# A nanobody against a bacterial NADPH-dependent FMN reductase

The target was a bacterial NADPH-dependent FMN reductase, or possibly one domain of it.

Target sequence: MEKYTVFATSNREDNKTQIFAQKCSKILEEMKIENSVYYLEQLPNQLSGAKMYDYENSPVSEIVEKYINPVNKLIFVIPEYNGSFPGILKLFIDAVHPRNFKGKKAALIGVSSGRSGNVRGMDHLTAILQYLKVEVYHDKLPFSSIDALLTGDVLTHEKSIQLMTNQMLGFKNF

Starting nanobody: QVQLQESGGGLVQAGGSLRLSCAASGNIYPGFTRGWYRQAPGKEREFVAAISGKGTTNYADSVKGRFTISRDNAKNTVYLQMNSLKPEDTAVYYCASRDKEYWGQGTQVTVSS

Co-folded model of the target and the binder:
Amino acid sequence: MEKYTVFATSNREDNKTQIFAQKCSKILEEMKIENSVYYLEQLPNQLSGAKMYDYENSPVSEIVEKYINPVNKLIFVIPEYNGSFPGILKLFIDAVHPRNFKGKKAALIGVSSGRSGNVRGMDHLTAILQYLKVEVYHDKLPFSSIDALLTGDVLTHEKSIQLMTNQMLGFKNF
Amino acid sequence: QVQLQESGGGLVQAGGSLRLSCAASGNIYPGFTRGWYRQAPGKEREFVAAISGKGTTNYADSVKGRFTISRDNAKNTVYLQMNSLKPEDTAVYYCASRDKEYWGQGTQVTVSS
């Protein structure tokens, strides 16, 4: 029984990351893959300080038990903040014990309002995940100029949906 | 994997009130637009009401002034308060995401004379 977690890694108001995360989750559901989505904007207000590294009593311990420990496959949907992934994502990763990441597999989806598709942020995150002994799927999928791909709060651009579907099919077998 | 669950339907006399609930679970972002639709026997499914993430509402003409849509983002739940019900409101009421990728199973509302 294979279950995936999708992380929507923005914590800004009115961000578009959750749109791509929800579409990824819908694609997984159509593939009959059980999955959950965690929106990092839902993280506790206080992550820094000494309690962050008391993993049994950390602010994120329940999130780890629900969204990391029970799954082997993680998907990160990553907006471009200052040429990289969001700082809240690194803070979250630091709050999780390295053993909870070890042996996981990850796929990366970059999103940007500009032209980059957050390729730099996906590469930066890859280095971090590989240090933690996470296998990162080679098909890192960038989405550029994302406002043109949306209708309201829905990803409607058919080619983009096809690309994400192909990524998830490949990741299933990874 | 159930994503939308309606509740609150039932039998009510004309002029009465009901409150429908639609709880979202799993993958549905609480801030996305949600809507209510209804389908009477032998009719096509029709729009009733929608509410955006920021609280902007939209209603079908046939229900304006009688129905009120609201949301509780902490519970990831959307409500439809139905007042001054008429026999013409009898239908199965469905909750849906804006993109209509997710639908609930529906809840029956029956308004008797």
């Amino acid at each position: 029984m294979e279950k995936y977690t999708v992380f929507a890694t923005s914590n800004r108001e009115d961000n578009k990351t959750q749109i791509f995360a929800q579409k990824c989750s819908k694609i997984l559901e159509e593939m009959k893959i059980e999955n959950s989505v965690y929106y990092l904007e839902q993280l506790p207000n206080q992550l820094s300080g000494a309690k962050m590294y008391d993993y049994e009593n950390s602010p994120v311990s329940e999130i780890v038990e629900k969204y990391i420990n029970p799954v082997n496959k993680l998907i990160f949907v990553i907006p471009e903040y200052n040429g990289s992934f969001p700082g809240i994502l690194k803070l979250f990763i630091d709050a999780v014990h390295p053993r909870n990441f070890k042996g996981k597999k990850a796929a990366l989806i970059g999103v940007s309002s500009g032209r980059s598709g957050n390729v730099r942020g996906m590469d930066h995150l890859t280095a971090i995940l590989q240090y933690l002994k996470v296998e990162v799927y080679h098909d890192k999928l960038p989405f550029s100029s994302i406002d043109a791909l949306l209708t309201g709060d829905v990803l409607t651009h058919e080619k983009s949906i096809q690309l994400m579907t192909n990524q998830m099919l490949g990741f299933k077998n990874f | 994997q159930v994503q939308l669950q309606e509740s609150g339907g039932g039998l009510v006399q004309a002029g009465g009130s009901l409150r429908l609930s639609c709880a979202a679970s799993g993958n549905i972002y609480p801030g996305f637009t949600r809507g209510w639709y209804r389908q009477a026997p032998g009719k096509e499914r029709e729009f009733v009401a929608a509410i955006s993430g920021k609280g902007t509402t939209n209603y079908a003409d046939s229900v304006k002034g009688r129905f009120t849509i609201s949301r509780d983002n902490a519970k990831n739940t959307v409500y439809l308060q139905m007042n001054s019900l008429k026999p013409e409101d009898t239908a199965v009421y469905y909750c849906a995401s804006r993109d209509k990728e997710y639908w609930g199973q529906g809840t029956q509302v029956t308004v008797s004379s």

The site on the target comprised helical residues including Q18, Q22, K23, K26 and E41, a strand running through N35, V37 and Y39, and loops carrying D14, D153 and V154. All structures and binding effects described here were computed, not measured.

Each design was made from, and compared with, the best one so far, called the template. Nanobody positions are numbered sequentially, without an antibody numbering scheme.

## The CDR1 loop

Relative to the starting template, P to R at position 30 made the nanobody a far better predicted binder. The starting sequence had no reliable placement on the target, and R30 formed no persistent contact, so contacts did not explain the gain. Removing the rigid proline may have let CDR1 take a more suitable shape. This design became the template.

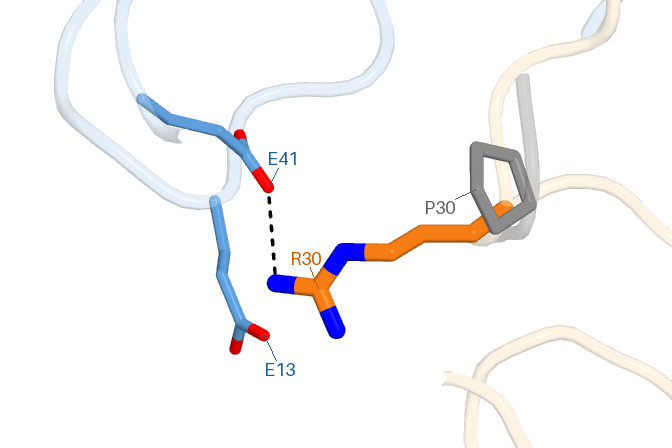
P to R at nanobody position 30 near target E13 and E41, with the old side chain gray, the new one orange and target residues blue. Dashes in these pictures mark polar contacts in a single prediction; some don't hold up in repeat predictions, and the text doesn't count them.

G to N at position 26 with F to Y at position 32 was predicted to reduce affinity greatly. In the template, G26 grazed target V37 and Y39, while F32 rested against target Q18, I19, Q22 and D153. The variant could not be placed with confidence, and neither mutation could be singled out.

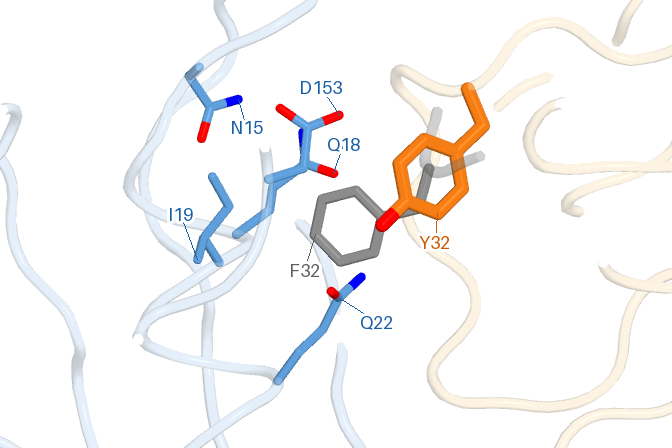
F to Y at position 32, with target Q18, I19, Q22 and D153.

With N to E at position 27 and, again, F to Y at position 32, predicted affinity fell steeply and no dependable complex emerged. N27 had hydrogen-bonded to the backbone of target N35 and V37. An amide can both donate and accept such bonds, whereas the longer glutamate side chain only accepts. The tyrosine, common to both double mutants but never tried alone, was an equally plausible cause.

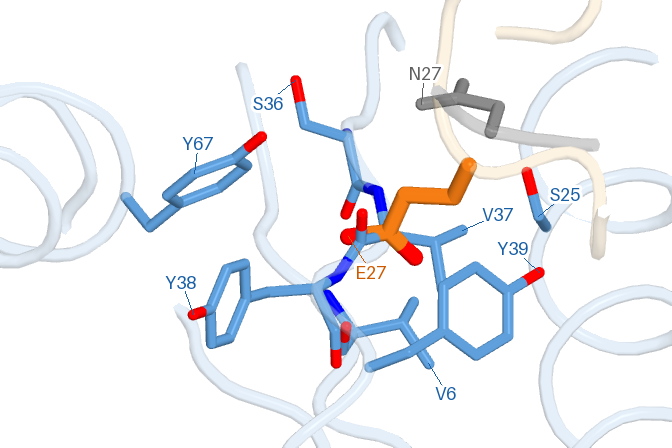
N to E at position 27, overlaid on the template's pose, with target S36, V37 and Y39.

## Around target D153, and CDR2

With R to G at position 98, in CDR3, predicted binding improved. R98 had formed a salt bridge with target D153, whereas glycine only brushed target Q22, D153 and V154. Nanobody Y102 also lost a hydrogen bond to target E29. These losses could not account for a gain, but the arginine may have cost more in crowding than its salt bridge returned. G98 was carried forward.

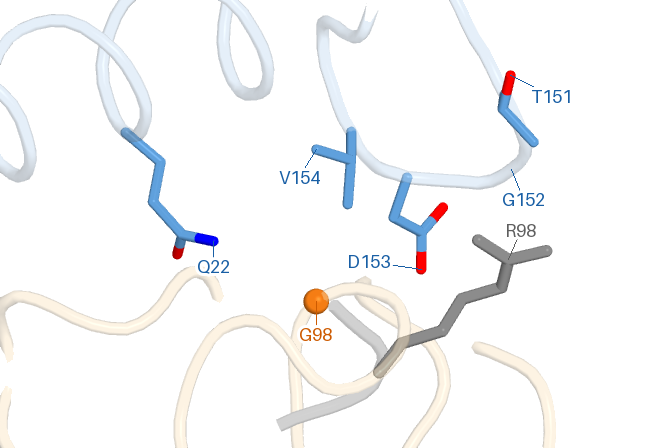
R to G at position 98, with target Q22, D153 and V154.

F to K at position 32 with S to T at position 52 made the nanobody a better binder in the model. Lysine gave up the ring's contact with target I19 but still lay against Q22 and D153, adding hydrogen bonds to Q18 and the D153 backbone. Nanobody N27, Y29 and T33 gained hydrogen bonds to target Q22, the D14 backbone and D153, respectively. Position 52, in CDR2, made no lasting contact before or after. A flexible donor suiting this polar patch seemed the likelier explanation, although the mutations were not separated. Both entered the template.

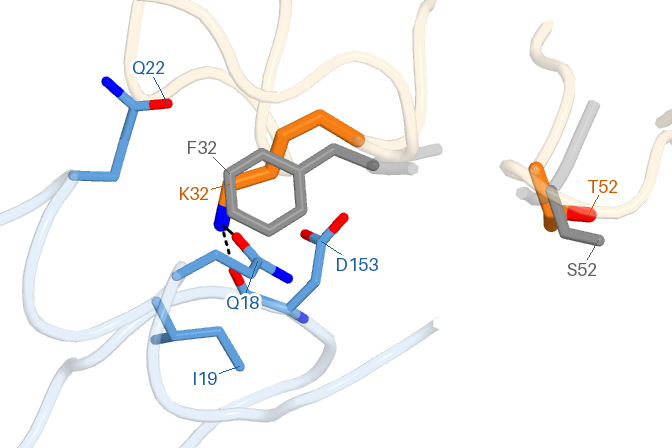
F to K at position 32 and S to T at position 52, with target Q18, I19, Q22 and D153.

N to T at position 58 was computed to be roughly affinity-neutral. Neither residue at this CDR2 position engaged the target consistently, and the template was kept.

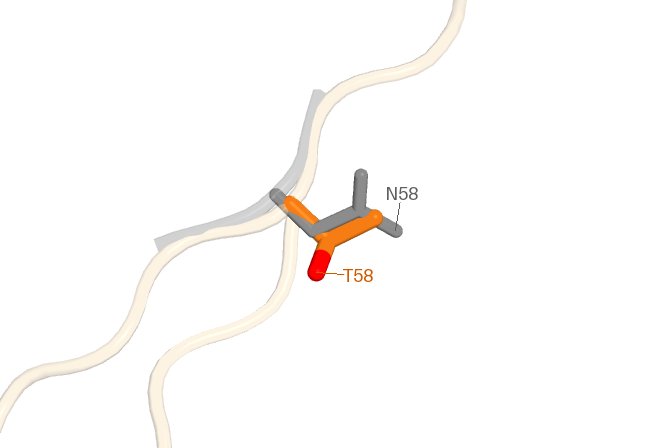
N to T at position 58, with no target residue close enough to draw.

## The CDR1 and CDR3 contact surface

For G to L at position 26 with Y to T at position 29, predicted affinity fell sharply and the binding mode became uncertain. Nanobody Y29 had lain against target Q18, Y39 and E41, hydrogen-bonding to E41 and the D14 backbone, while its own backbone bonded to target Q22 and Y39. Threonine probably lacked the reach, though leucine's bulk in place of glycine may also have mattered.

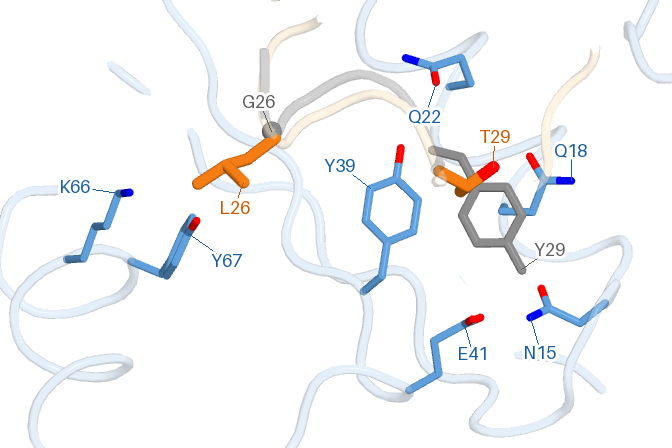
Y to T at position 29 and G to L at position 26, overlaid on the template's pose, with target Q18, Y39 and E41.

With E to L at position 101, modelled binding suffered severely, leaving no credible placement. This CDR3 glutamate had formed a salt bridge with target K23, touched V154 and bonded through its backbone to K26. Leucine could offer packing but no charge, which suggested that the lysine-bearing helix favored an acidic partner.

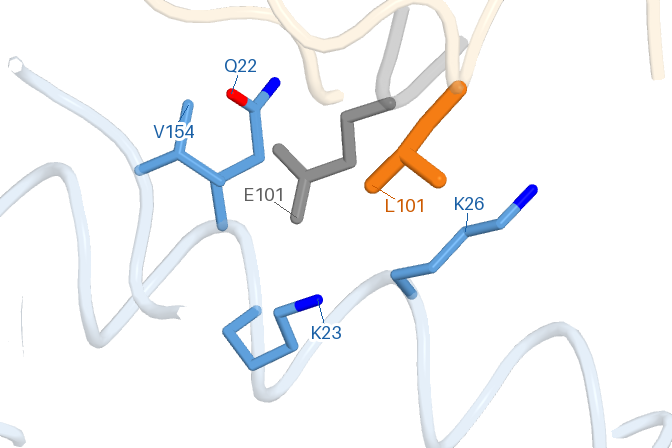
E to L at position 101, with target K23, K26 and V154.

Y to S at position 29 made the nanobody a far poorer predicted binder, with no well-defined complex. Serine kept a hydroxyl, but presumably could neither carry it out to target D14 and E41 nor replace the ring's packing.

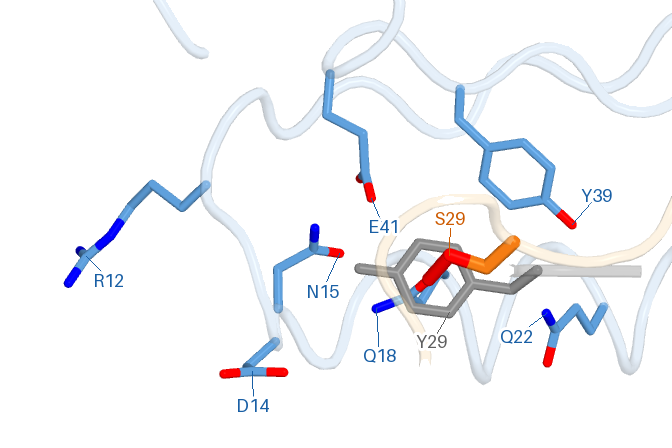
Y to S at position 29, with target D14, Q18, Y39 and E41.

T to H at position 33 was predicted to be strongly affinity-reducing. T33 had hydrogen-bonded to target D153 through both side chain and backbone, whereas histidine made only glancing contact. Nanobody Y29 also left target D14 and E41 for I19, Q22 and the D153 backbone, suggesting that the larger residue rearranged CDR1.

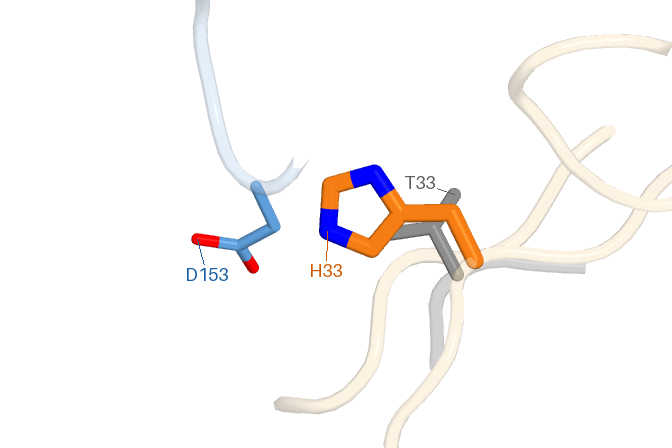
T to H at position 33, with target D153.

For Y to L at position 29, computed affinity dropped steeply, and the nanobody had no convincing placement. Leucine supplied hydrophobic bulk without a flat ring or a donor for target D14 and E41. Bulk alone was apparently insufficient.

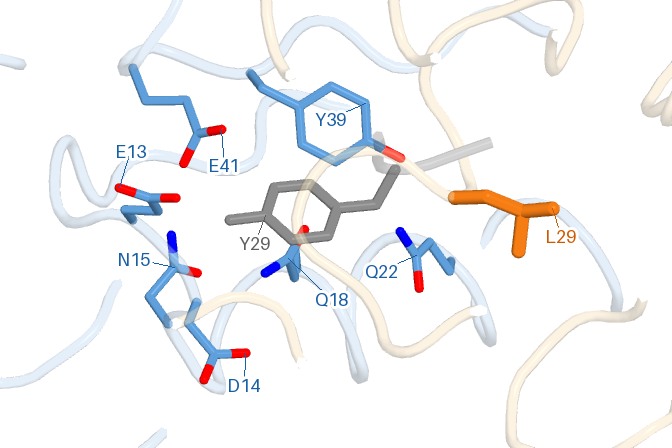
Y to L at position 29, with target D14, Q18, Y39 and E41.

With K to R at position 32 and E to K at position 101, predicted binding suffered heavily and no reliable complex formed. The charge reversal replaced the partner of target K23 with a like charge, a probable source of repulsion. Arginine's broader tip might also have disturbed the bonds K32 made to target Q18 and D153.

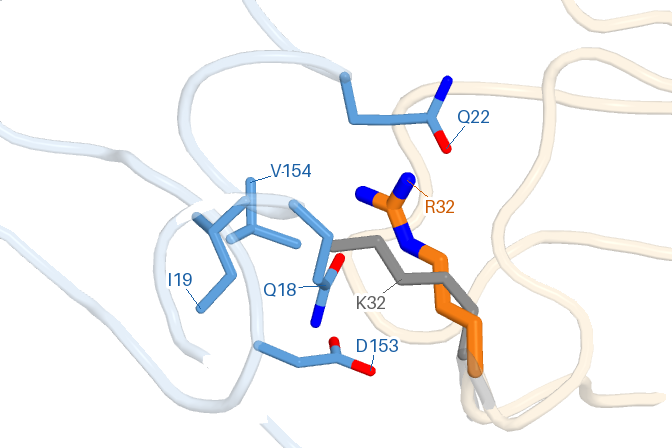
K to R at position 32, overlaid on the template's pose, with target Q18, Q22 and D153.

Y to H at position 29 with E to T at position 101 gave a much poorer binder in the model. Histidine preserved most of tyrosine's contacts, including the bond to target E41, but lost the one to the D14 backbone. Threonine lost the salt bridge to target K23 and merely rested against K26. Nanobody N27, K32 and T33 each lost a hydrogen bond, and new contacts from nanobody D99 and Y102 did not compensate. Either mutation could have been responsible.

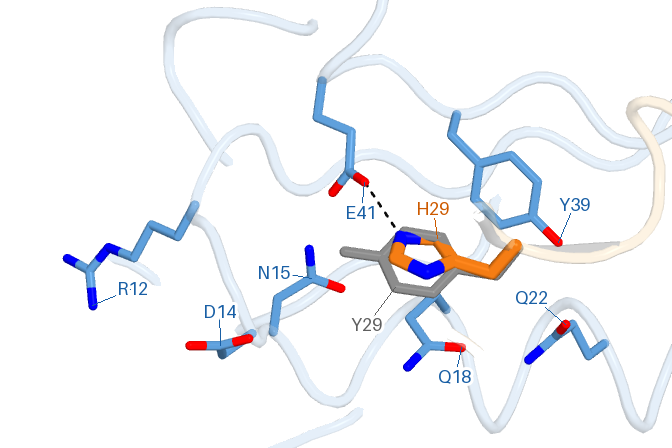
Y to H at position 29, with target D14, Q18, Y39 and E41.

G to W at position 26 with Y to R at position 29 was computed to reduce affinity greatly, leaving the placement unresolved. Tryptophan may have crowded the target strand at V37 and Y39. Arginine could in principle pair with target E41, but lacked tyrosine's rigid ring. Their effects were not separable.

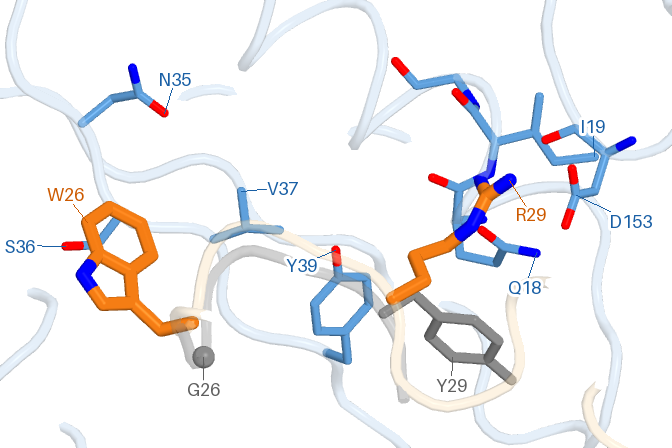
Y to R at position 29 and G to W at position 26, overlaid on the template's pose, with target Q18, V37 and Y39.

For Y to H at position 102, in CDR3, predicted affinity fell sharply. Y102 had lain against target Q22 and K26. Histidine instead hydrogen-bonded to target E29, as did nanobody Q3, while nanobody K32 lost its hold on target Q18 and D153. The larger ring's packing seemed to be worth more than the new polar bonds.

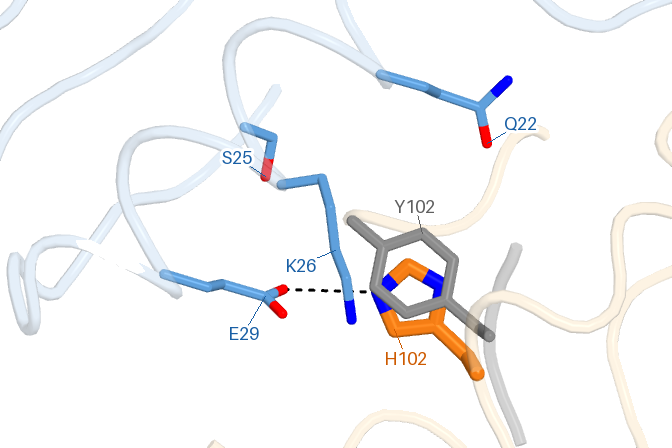
Y to H at position 102, with target Q22, K26 and E29.

With G to R at position 98, which restored the original residue, modelled binding suffered badly. Glycine had only skimmed target D153 and V154, yet with arginine no trustworthy complex remained. Nanobody K32 and T33 now both bonded to target D153, perhaps leaving even less room than before.

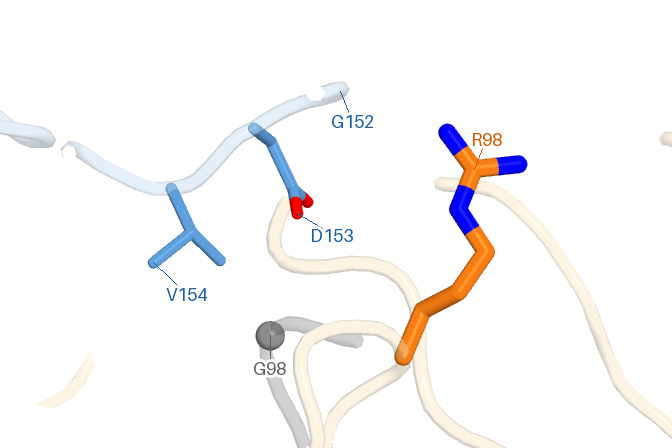
G to R at position 98, overlaid on the template's pose, with target G152, D153 and V154.

Y to Q at position 29 with Y to N at position 102 made the nanobody a far poorer predicted binder, without a settled placement. Both amides could hydrogen-bond, but probably could not replace the rings lying against target Q18, Y39 and E41 on one side and Q22 and K26 on the other.

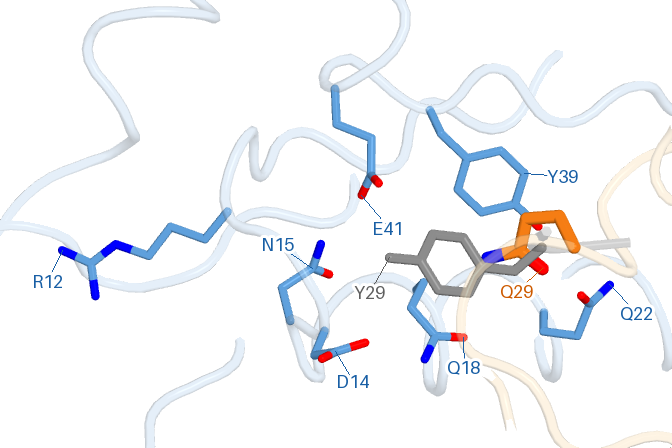
Y to Q at position 29, overlaid on the template's pose, with target D14, Q18, Y39 and E41.

## The interface as a whole

The best design carried P to R at position 30, F to K at position 32, S to T at position 52 and R to G at position 98. Its predicted binding was far better than the start's, and its interface was modelled with confidence.

Final nanobody: QVQLQESGGGLVQAGGSLRLSCAASGNIYRGKTRGWYRQAPGKEREFVAAITGKGTTNYADSVKGRFTISRDNAKNTVYLQMNSLKPEDTAVYYCASGDKEYWGQGTQVTVSS

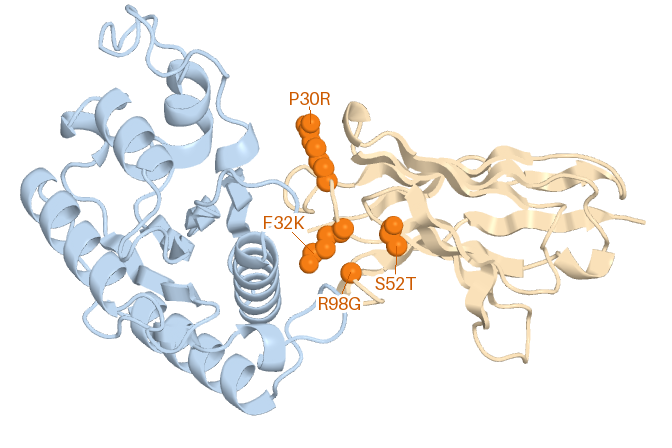
The final complex, with the target pale blue, the nanobody pale orange and side chains differing from the start as orange spheres.

The predictions favored an interface carried by CDR1 and CDR3. Nanobody position 29 called for tyrosine, combining ring packing with hydrogen bonds to target D14 and E41. Position 33 favored a small hydroxyl-bearing residue beside target D153, position 101 an acid facing target K23, and position 102 a tyrosine against target Q22 and K26.

Nanobody K32, bridging target Q18 and D153, and G26 and N27, along the target strand, also appeared suitable, although these positions were only mutated in pairs. Untested support came from nanobody Q1, against target E34 and N35, and nanobody K54, in a salt bridge with target D14.

The predictions argued against proline at position 30, arginine at 98, histidine at 33, loss of the charge at 101 and replacement of either interface tyrosine. On this largely polar site they favored hydrogen bonds and charge pairs that left the neighboring contacts intact.